Biochemist: The target is a bacterial 3-dehydroquinate dehydratase, with this sequence: MKKIAILNGPNLDRLGKREPEIYGHTTLADLEASLRAEFASTAELDFFQSNHEGALIDKIAVLADAKFDGIVINGAALTHTSVALRDALAGAHLPTVEVHISNIYKREEFRHTSLTAPIALAVISGLGLEGYFAAIRFLLKR

The binder is an antibody Fv, numbered sequentially along each chain, and it starts as: VH: QVQLVQSGAEVKKPGASVKVSCKAFGYTFTNTETHWVRQAPGQGLEWVGWINMFLPVARYAQKFQGRVTMTRDTSISTAYMELSRLRSDDTAVYYCARLSLDLGGGLGSWGQGTMVTVSS VL: DIQMTQSPSSVSASVGDRVTIACQASQYVDKYLNWYQQRPGKAPQLLIYAATSLQSGVPSRFSGSGSGTDFTLTINSLQPEDFATYYCQQSDSGYSTFGGGTKLEIK

Here is the predicted structure of the unmutated complex.
């Protein structure tokens, strides 16, 4: 089975509590359970969330050394600010899909630029949690 | 822009179950929640619970734990609420409502309501 | 379990009046509070979400304020169509509760 990592950046551990009027009430744990159930026979999924830039960078290095088949990443705020995260993804040389739950282009101007998008194969924005499923399916069909 | 159409009125005896449907027409996001809210005659609104229309995730008010089950069929854009072991105080209009994640928050689209009468 | 207390339970007012309706949560709910209008025999309609944000199509005479535990709906210059029942709803932590409602009647 292909090994796919799902990485979530800062504050996504608060999904389902913060800003439910934007994101609804489904938690990150709910999402993980649903993804495992959907892909149980087709992928080995590894989940990681951190509020810390360096922890995400270290995790990406581990995934590269373990020769994972792909990364799905929601960098959250780090999407817009972290050259370090971008460089880590680029250096890992793993197929990567960037995901955003909300449509970031309907939000504040500072969210309209992604520093990590140029290293990704695709960007999925504004499809809610469905974006995670679509990203994994894409990586599995490669 | 979403229109929610609910199933028709039901009359039930105490101890029975009722299953109410809520079908969405027009633009539909599967990544949203369908909430169920009831209103007994002459009373206020009471939240029953929600179901995520994409993931198999639901939450129920404590009062209804063990008696309510919410399901959905995404192929026909329909949510369901089943309430079992009915009592006379379950007599109410049952509304479905959708959480809009696109242009607003809160429960922006409401069904017309389904009257459920539990006769003593 | 978060209790929502609305006051007053009813209010009589005239067209053109300014009315305020209060809603108090038993616990901190941040800004995750919504306001609904319900006319007799009709489903509720969303007016305000996230305490202060006006739903599309709602007249600007409606406004919401507050955060935490204390919230207010204000209706400036009442119109004939504003005579209805109003409900607050908290949606913090994935569980929801409604206030008891406030009936706004014509004087």
């Amino acid at each position: 089975m292909k090994k796919i990592a799902i990485l979530n950046g800062p504050n996504l551990d608060r999904l389902g509590k913060r800003e439910p009027e934007i994101y609804g009430h489904t938690t990150l744990a709910d999402l993980e359970a649903s993804l495992r159930a959907e892909f149980a026979s087709t992928a080995e999924l590894d989940f990681f969330q951190s509020n810390h830039e360096g922890a995400l960078i270290d995790k990406i290095a581990v995934l590269a050394d373990a020769k994972f088949d792909g990364i799905v990443i929601n960098g959250a705020a780090l999407t817009h600010t972290s050259v370090a995260l971008r460089d880590a993804l680029a250096g890992a040389h793993l197929p990567t899909v960037e995901v955003h739950i909300s449509n970031i282009y309907k939000r504040e101007e500072f969210r309209h630029t992604s520093l990590t998008a140029p290293i990704a194969l695709a960007v999925i924005s504004g499809l809610g949690l469905e974006g995670y499923f679509a990203a994994i399916r894409f990586l599995l069909k490669r | 822009q979403v229109q929610l159409v609910q199933s028709g009125a039901e009359v039930k005896k105490p101890g029975a179950s009722v299953k109410v449907s809520c079908k969405a027409f027009g633009y539909t996001f599967t990544n949203t929640e369908t909430h169920w809210v009831r209103q007994a005659p002459g009373q206020g609104l009471e939240w029953v619970g929600w179901i995520n229309m994409f993931l198999p995730v639901a939450r129920y008010a404590q009062k209804f734990q063990g008696r309510v089950t919410m399901t959905r069929d995404t192929s026909i854009s329909t949510a369901y609420m089943e309430l079992s072991r009915l009592r006379s105080d379950d007599t109410a209009v049952y509304y479905c409502a959708r959480l809009s994640l696109d242009l607003g928050g809160g429960l922006g689209s409401w069904g017309q309501g389904t009257m459920v009468t539990v006769s003593s | 379990d978060i209790q929502m207390t609305q006051s007053p339970s009813s209010v009589s007012a005239s067209v053109g009046d300014r009315v305020t309706i209060a809603c108090q949560a038993s616990q901190y709910v941040d800004k995750y509070l919504n306001w609904y209008q319900q006319r007799p025999g009709k489903a509720p309609q969303l007016l305000i979400y996230a305490a202060t944000s006006l739903q599309s199509g709602v007249p600007s005479r409606f406004s919401g304020s507050g955060s935490g535990t204390d919230f207010t709906l204000t209706i400036n210059s009442l119109q004939p169509e504003d005579f209805a029942t109003y409900y607050c709803q908290q949606s913090d932590s994935g569980y929801s509760t409604f206030g008891g409602g406030t009936k706004l009647e014509i004087k």

Where does it sit?

Structural biologist: Every structure and outcome here is computed, and none is measured. The modelled site includes the target's loop around His25, the flanking helices bearing Pro20 and Asp30, and a helical patch around Phe133. VH Glu33, VH Trp50 and VL Ser91 meet His25, while VL Tyr32 lies against Pro20. Residues without a VH or VL label are the target's.

Biochemist: Call the running best the parent sequence. Is binding up, down or flat after VL T52S?

Structural biologist: Predicted flat, so the replacement is not kept. Neither threonine nor serine makes a lasting target contact from this CDR-L2 position.

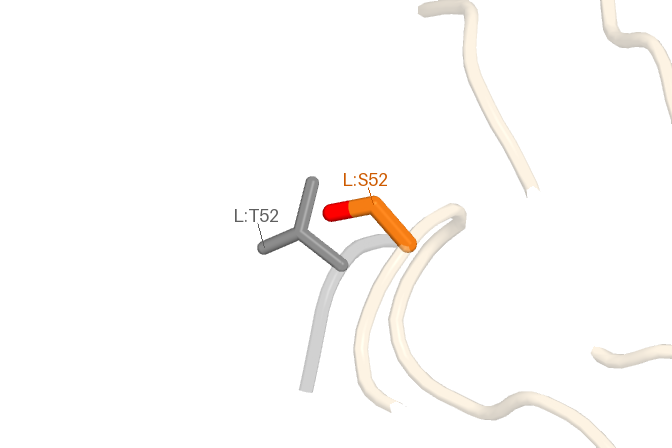
VL T52S has no target residue near enough to draw; close-ups show old side chains in gray, new ones in orange and target residues in blue. Throughout, dashed lines are the polar contacts of just the one model drawn; the discussion ignores those that don't recur across predictions.

Biochemist: What do VH W50H and VL S91H do to binding?

Structural biologist: They weaken predicted binding. In the parent sequence, VH Trp50 in CDR-H2 rests against His25, and the backbone of VL Ser91 in CDR-L3 hydrogen-bonds to it. The variant cannot be placed reliably, so its contacts are unknown, and neither replacement can be singled out.

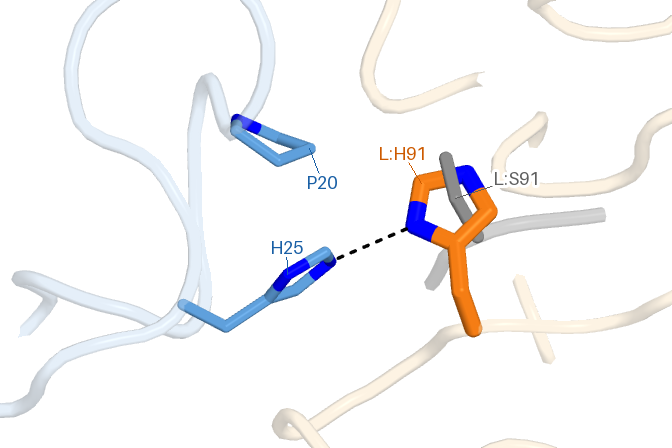
VL S91H is shown with target Pro20 and His25.

Biochemist: Is VH R59N good or bad news?

Structural biologist: Bad news: modelled binding suffers. VH Arg59 in CDR-H2 forms a salt bridge with Asp30. The new arrangement is uncertain, but a short, neutral asparagine cannot supply that charge pairing.

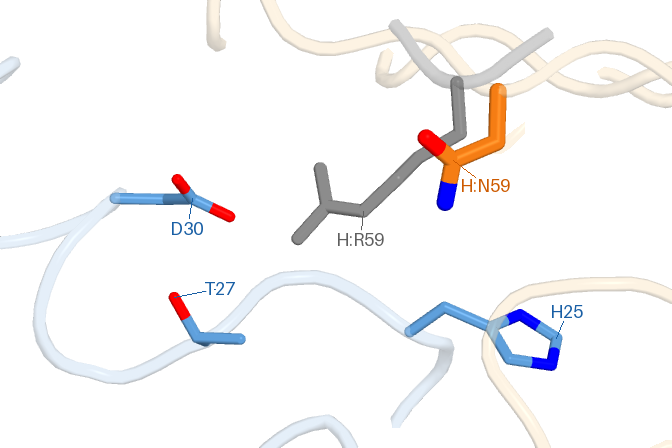
VH R59N is shown with target His25, Thr27 and Asp30.

Biochemist: Briefly, how do VH F54L and VH R59H change binding?

Structural biologist: They erode predicted binding severely. VH Phe54 in CDR-H2 lies against Glu130 and Phe133. No dependable pose emerges, plausibly because its ring and the arginine that pairs with Asp30 disappear together.

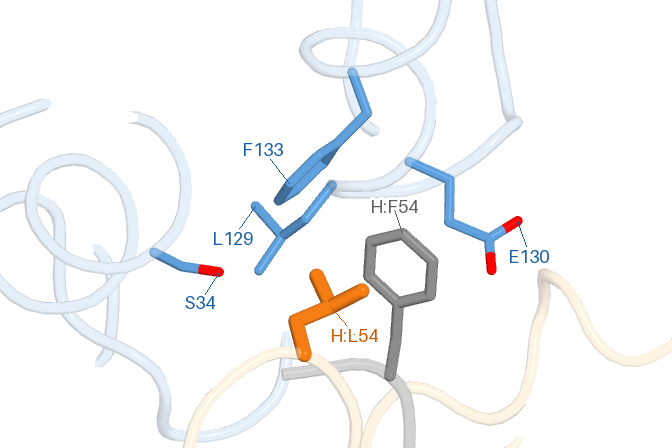
VH F54L is shown with target Ser34, Leu129, Glu130 and Phe133.

Biochemist: What is your verdict on VH L55Y?

Structural biologist: Very unfavourable; predicted binding drops sharply. VH Leu55 in CDR-H2 nestles among Leu31, Ser34 and Phe133. Tyrosine may be too bulky or polar for this largely hydrophobic spot, though its placement is unresolved.

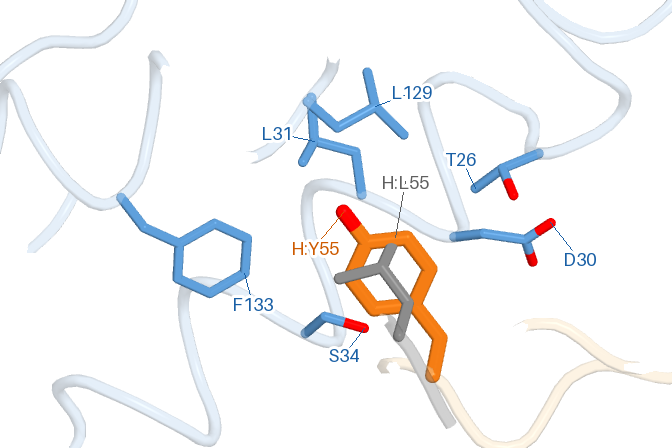
VH L55Y is shown with target Thr26, Asp30, Leu31, Ser34, Leu129 and Phe133.

Biochemist: Up, down or flat after VH L101G?

Structural biologist: Down, in the prediction. VH Leu101 in CDR-H3 only grazes the stretch from Pro20 to Gly24, and the variant has no trustworthy pose, so contacts explain little. Glycine might loosen the binder's loop.

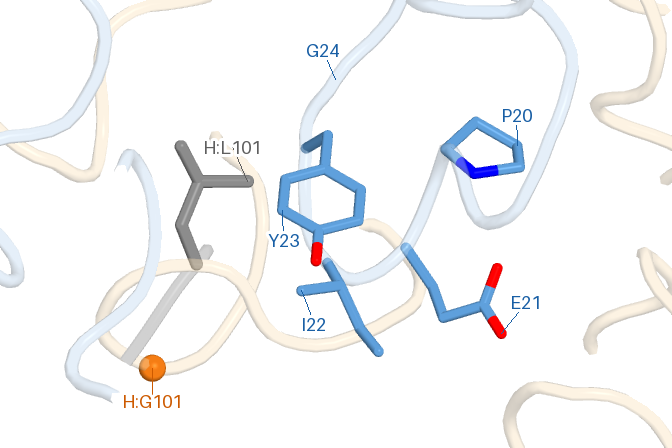
VH L101G, laid onto the earlier design's pose, is shown with target Pro20 through Gly24.

Biochemist: What does VL S93H do?

Structural biologist: Nothing notable; predicted binding holds steady. VL Ser93 in CDR-L3 has no consistent target partner, and histidine merely brushes Lys17, apparently too lightly to matter.

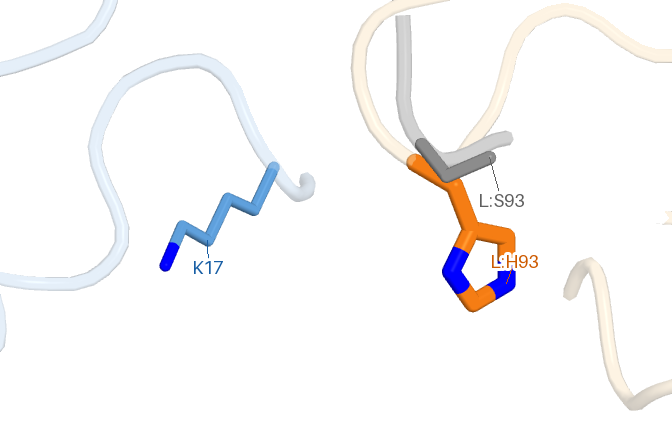
VL S93H is shown with target Lys17.

Biochemist: Are VH W50Q and VH P56S good or bad news?

Structural biologist: Bad news: computed binding suffers greatly. These CDR-H2 replacements remove the indole against His25 and a proline that skims Ser34, leaving the pose uncertain. Both trials replacing VH Trp50 fare poorly, which suggests its broad ring matters, but neither isolates it.

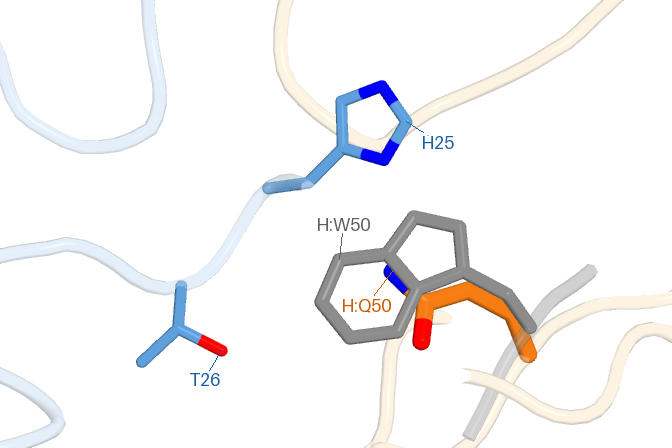
VH W50Q is shown with target His25 and Thr26.

Biochemist: How does VH F54V change binding?

Structural biologist: It erodes predicted binding severely. The new contacts are unresolved, but this time VH Phe54 is replaced alone. Valine, like leucine earlier, probably cannot match the ring's coverage of Glu130 and Phe133, so being hydrophobic seems insufficient.

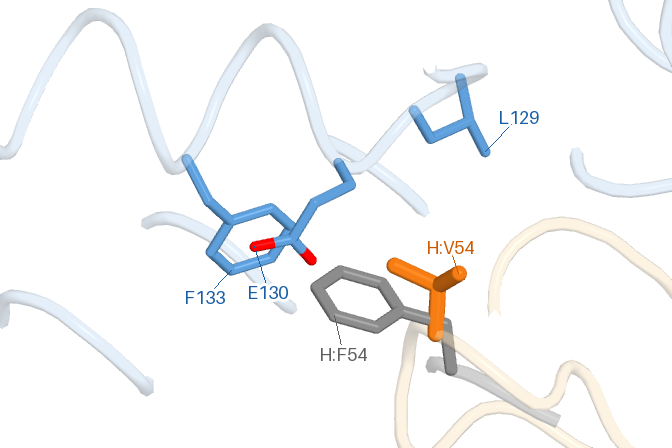
VH F54V is shown with target Leu129, Glu130 and Phe133.

Biochemist: Your verdict on VH N31D with VH V57P?

Structural biologist: Very unfavourable; expected binding falls steeply. VH Asn31 in CDR-H1 lightly meets Leu127 through Glu130, and VH Val57 in CDR-H2 leans on Asp30. Aspartate might repel Glu130, or proline might distort the binder's loop; the variant offers no reliable structure to judge by. The parent sequence is still the starting one.

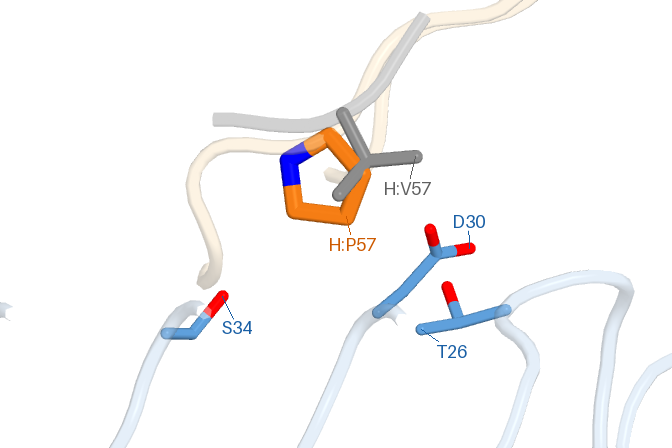
VH V57P is shown with target Thr26, Asp30 and Ser34.

Biochemist: Up, down or flat after VL Y32V and VL D92L?

Structural biologist: Predicted up, and both enter the parent sequence. VL Tyr32 in CDR-L1 spans Arg18 through Glu21 and hydrogen-bonds to the Glu19 backbone, while VL Asp92 in CDR-L3 hardly reaches Lys17. Now valine and leucine both press against Pro20. The VL Ser93 backbone gains a hydrogen bond to His25, and VH Glu33 loses its packing with Gly24. Nonpolar cover for the proline ring may outweigh the losses, though the credit belongs to the pair.

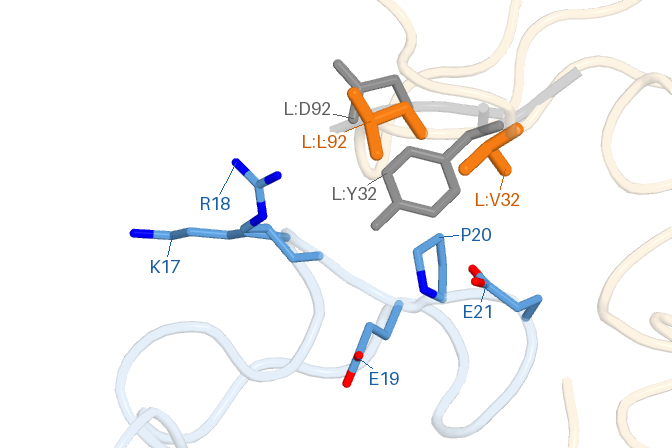
VL Y32V and VL D92L are shown with target Lys17 through Glu21.

Biochemist: What do VH E33Q and VH F54Y do?

Structural biologist: They greatly weaken modelled binding. VH Glu33 in CDR-H1 hydrogen-bonds to the side chain and backbone of His25, and glutamine removes its charge. Tyrosine adds a hydroxyl to the ring beside Glu130 and Phe133. Either small change could be responsible, and the variant's contacts are unclear.

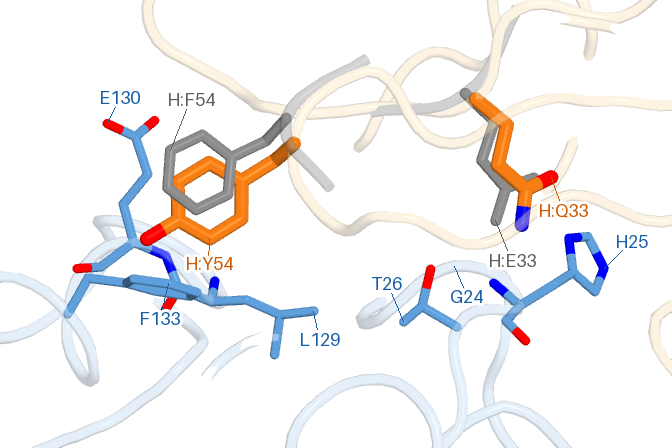
VH E33Q and VH F54Y, laid onto the earlier design's pose, are shown with target residues including His25, Glu130 and Phe133.

Biochemist: Is VH G105A good or bad news?

Structural biologist: Good news: predicted binding rises, and the replacement is kept. VH Gly105 in CDR-H3 only grazes Glu21, whereas alanine sits against Pro20. Its methyl group probably extends the nonpolar cover around that ring.

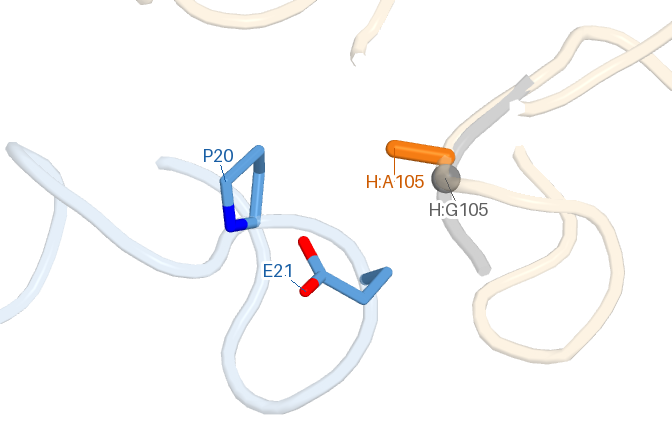
VH G105A is shown with target Pro20 and Glu21.

Biochemist: Briefly, how do VL V32Y and VL G94A change binding?

Structural biologist: They leave predicted binding about as is, so the parent sequence stays. Tyrosine retains valine's Pro20 contact and adds packing and a hydrogen bond with Glu21, which also gains a salt bridge to VL Lys31. In CDR-L3, alanine rests on His25 where glycine scarcely reaches. The added contacts don't explain the flat result.

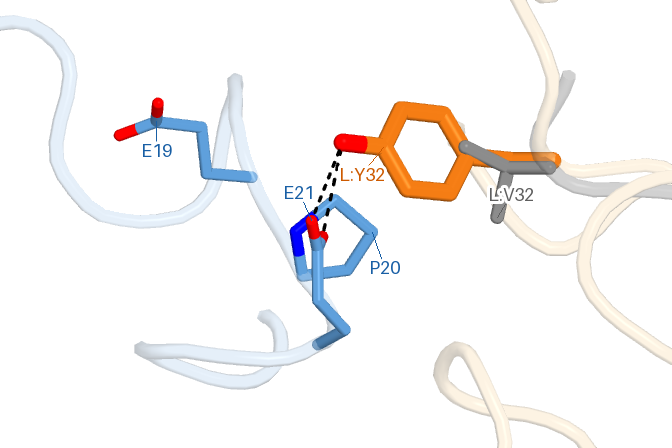
VL V32Y is shown with target Glu19, Pro20 and Glu21.

Biochemist: What verdict does VL S91D get?

Structural biologist: Unfavourable; computed binding goes down. Aspartate keeps serine's backbone hydrogen bond to His25 and bonds through its side chain too, while VH Asp102 gains a salt bridge with Lys106. However, VH Leu101 loses its packing against Glu21, as does VH Ala105 against Pro20. The new polar contacts seem not to repay that loss.

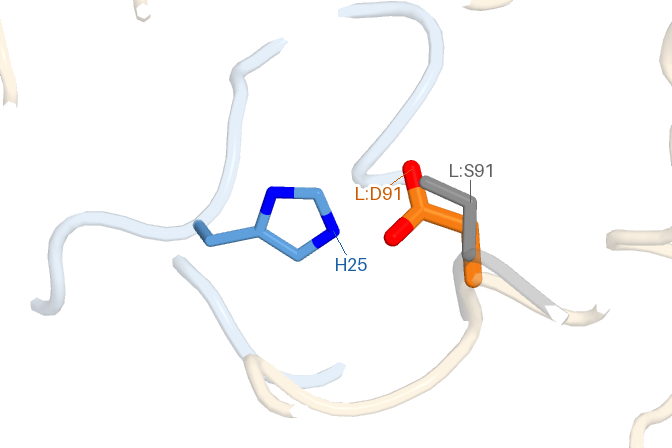
VL S91D is shown with target His25.

Biochemist: Up, down or flat for VH L55Y in the current parent sequence?

Structural biologist: Predicted down. Leucine here contacts Ser34, Leu129 and Phe133. Tyrosine gives up Ser34, keeps the others and hydrogen-bonds to the Glu130 backbone. It loses in both backgrounds, suggesting that the smaller aliphatic side chain fits better.

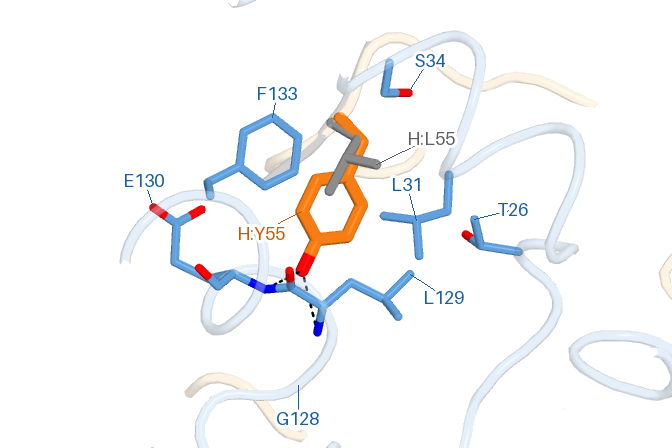
VH L55Y is shown with target residues including Ser34, Leu129, Glu130 and Phe133.

Biochemist: What do VH P56G and VL G94A do?

Structural biologist: They strengthen predicted binding, and both are kept. VH Gly56 drops proline's faint contact with Ser34, while VL Ala94 turns a glancing contact with His25 into packing. VH Asn31 settles against Gly128, and VH Leu55 trades Ser34 for Thr26. Glycine may let CDR-H2 adjust while alanine supports His25, but neither is tested alone.

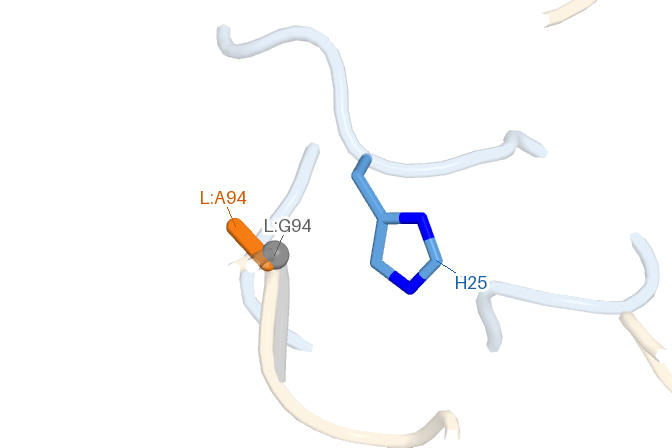
VL G94A is shown with target His25.

Biochemist: Which design comes out best?

Structural biologist: That one, predicted to bind far better than the start. It carries VH P56G, VH G105A, VL Y32V, VL D92L and VL G94A: VH: QVQLVQSGAEVKKPGASVKVSCKAFGYTFTNTETHWVRQAPGQGLEWVGWINMFLGVARYAQKFQGRVTMTRDTSISTAYMELSRLRSDDTAVYYCARLSLDLGAGLGSWGQGTMVTVSS VL: DIQMTQSPSSVSASVGDRVTIACQASQYVDKVLNWYQQRPGKAPQLLIYAATSLQSGVPSRFSGSGSGTDFTLTINSLQPEDFATYYCQQSLSAYSTFGGGTKLEIK

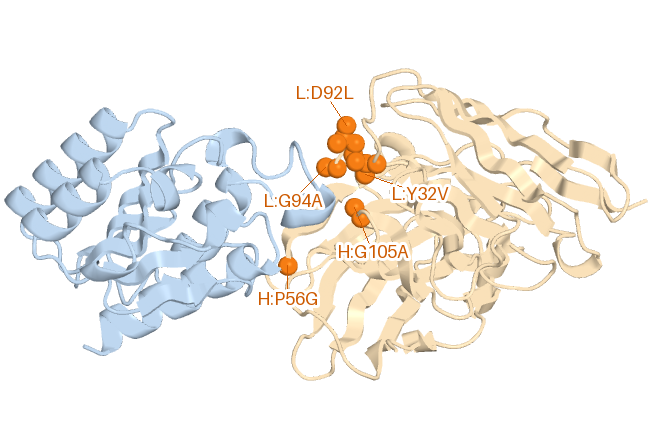
The final complex shows the target in pale blue and the binder in pale orange, with side chains that differ from the start as orange spheres.

Biochemist: So what does this target want from a binder?

Structural biologist: The predictions favor surrounding His25 with a carboxylate at VH Glu33, a broad ring at VH Trp50, a methyl at VL Ala94, and backbone hydrogen bonds from VL Ser91 and VL Ser93. Near Phe133, they favor aromatic VH Phe54 beside aliphatic VH Leu55, and opposite Asp30, the positive charge of VH Arg59. Pro20 suits nonpolar cover from VH Ala105, VL Leu92 and VL Val32, with VH Leu101 alongside at Glu21. Of the gains, only VH G105A is isolated, and tyrosine also seems tolerable at VL position 32.

They argue against shrinking VH Phe54 or VH Leu101, neutralizing VH Arg59, or putting tyrosine at VH position 55 or aspartate at VL position 91. At this site, they favor preserving close nonpolar packing over adding hydrogen bonds at its expense.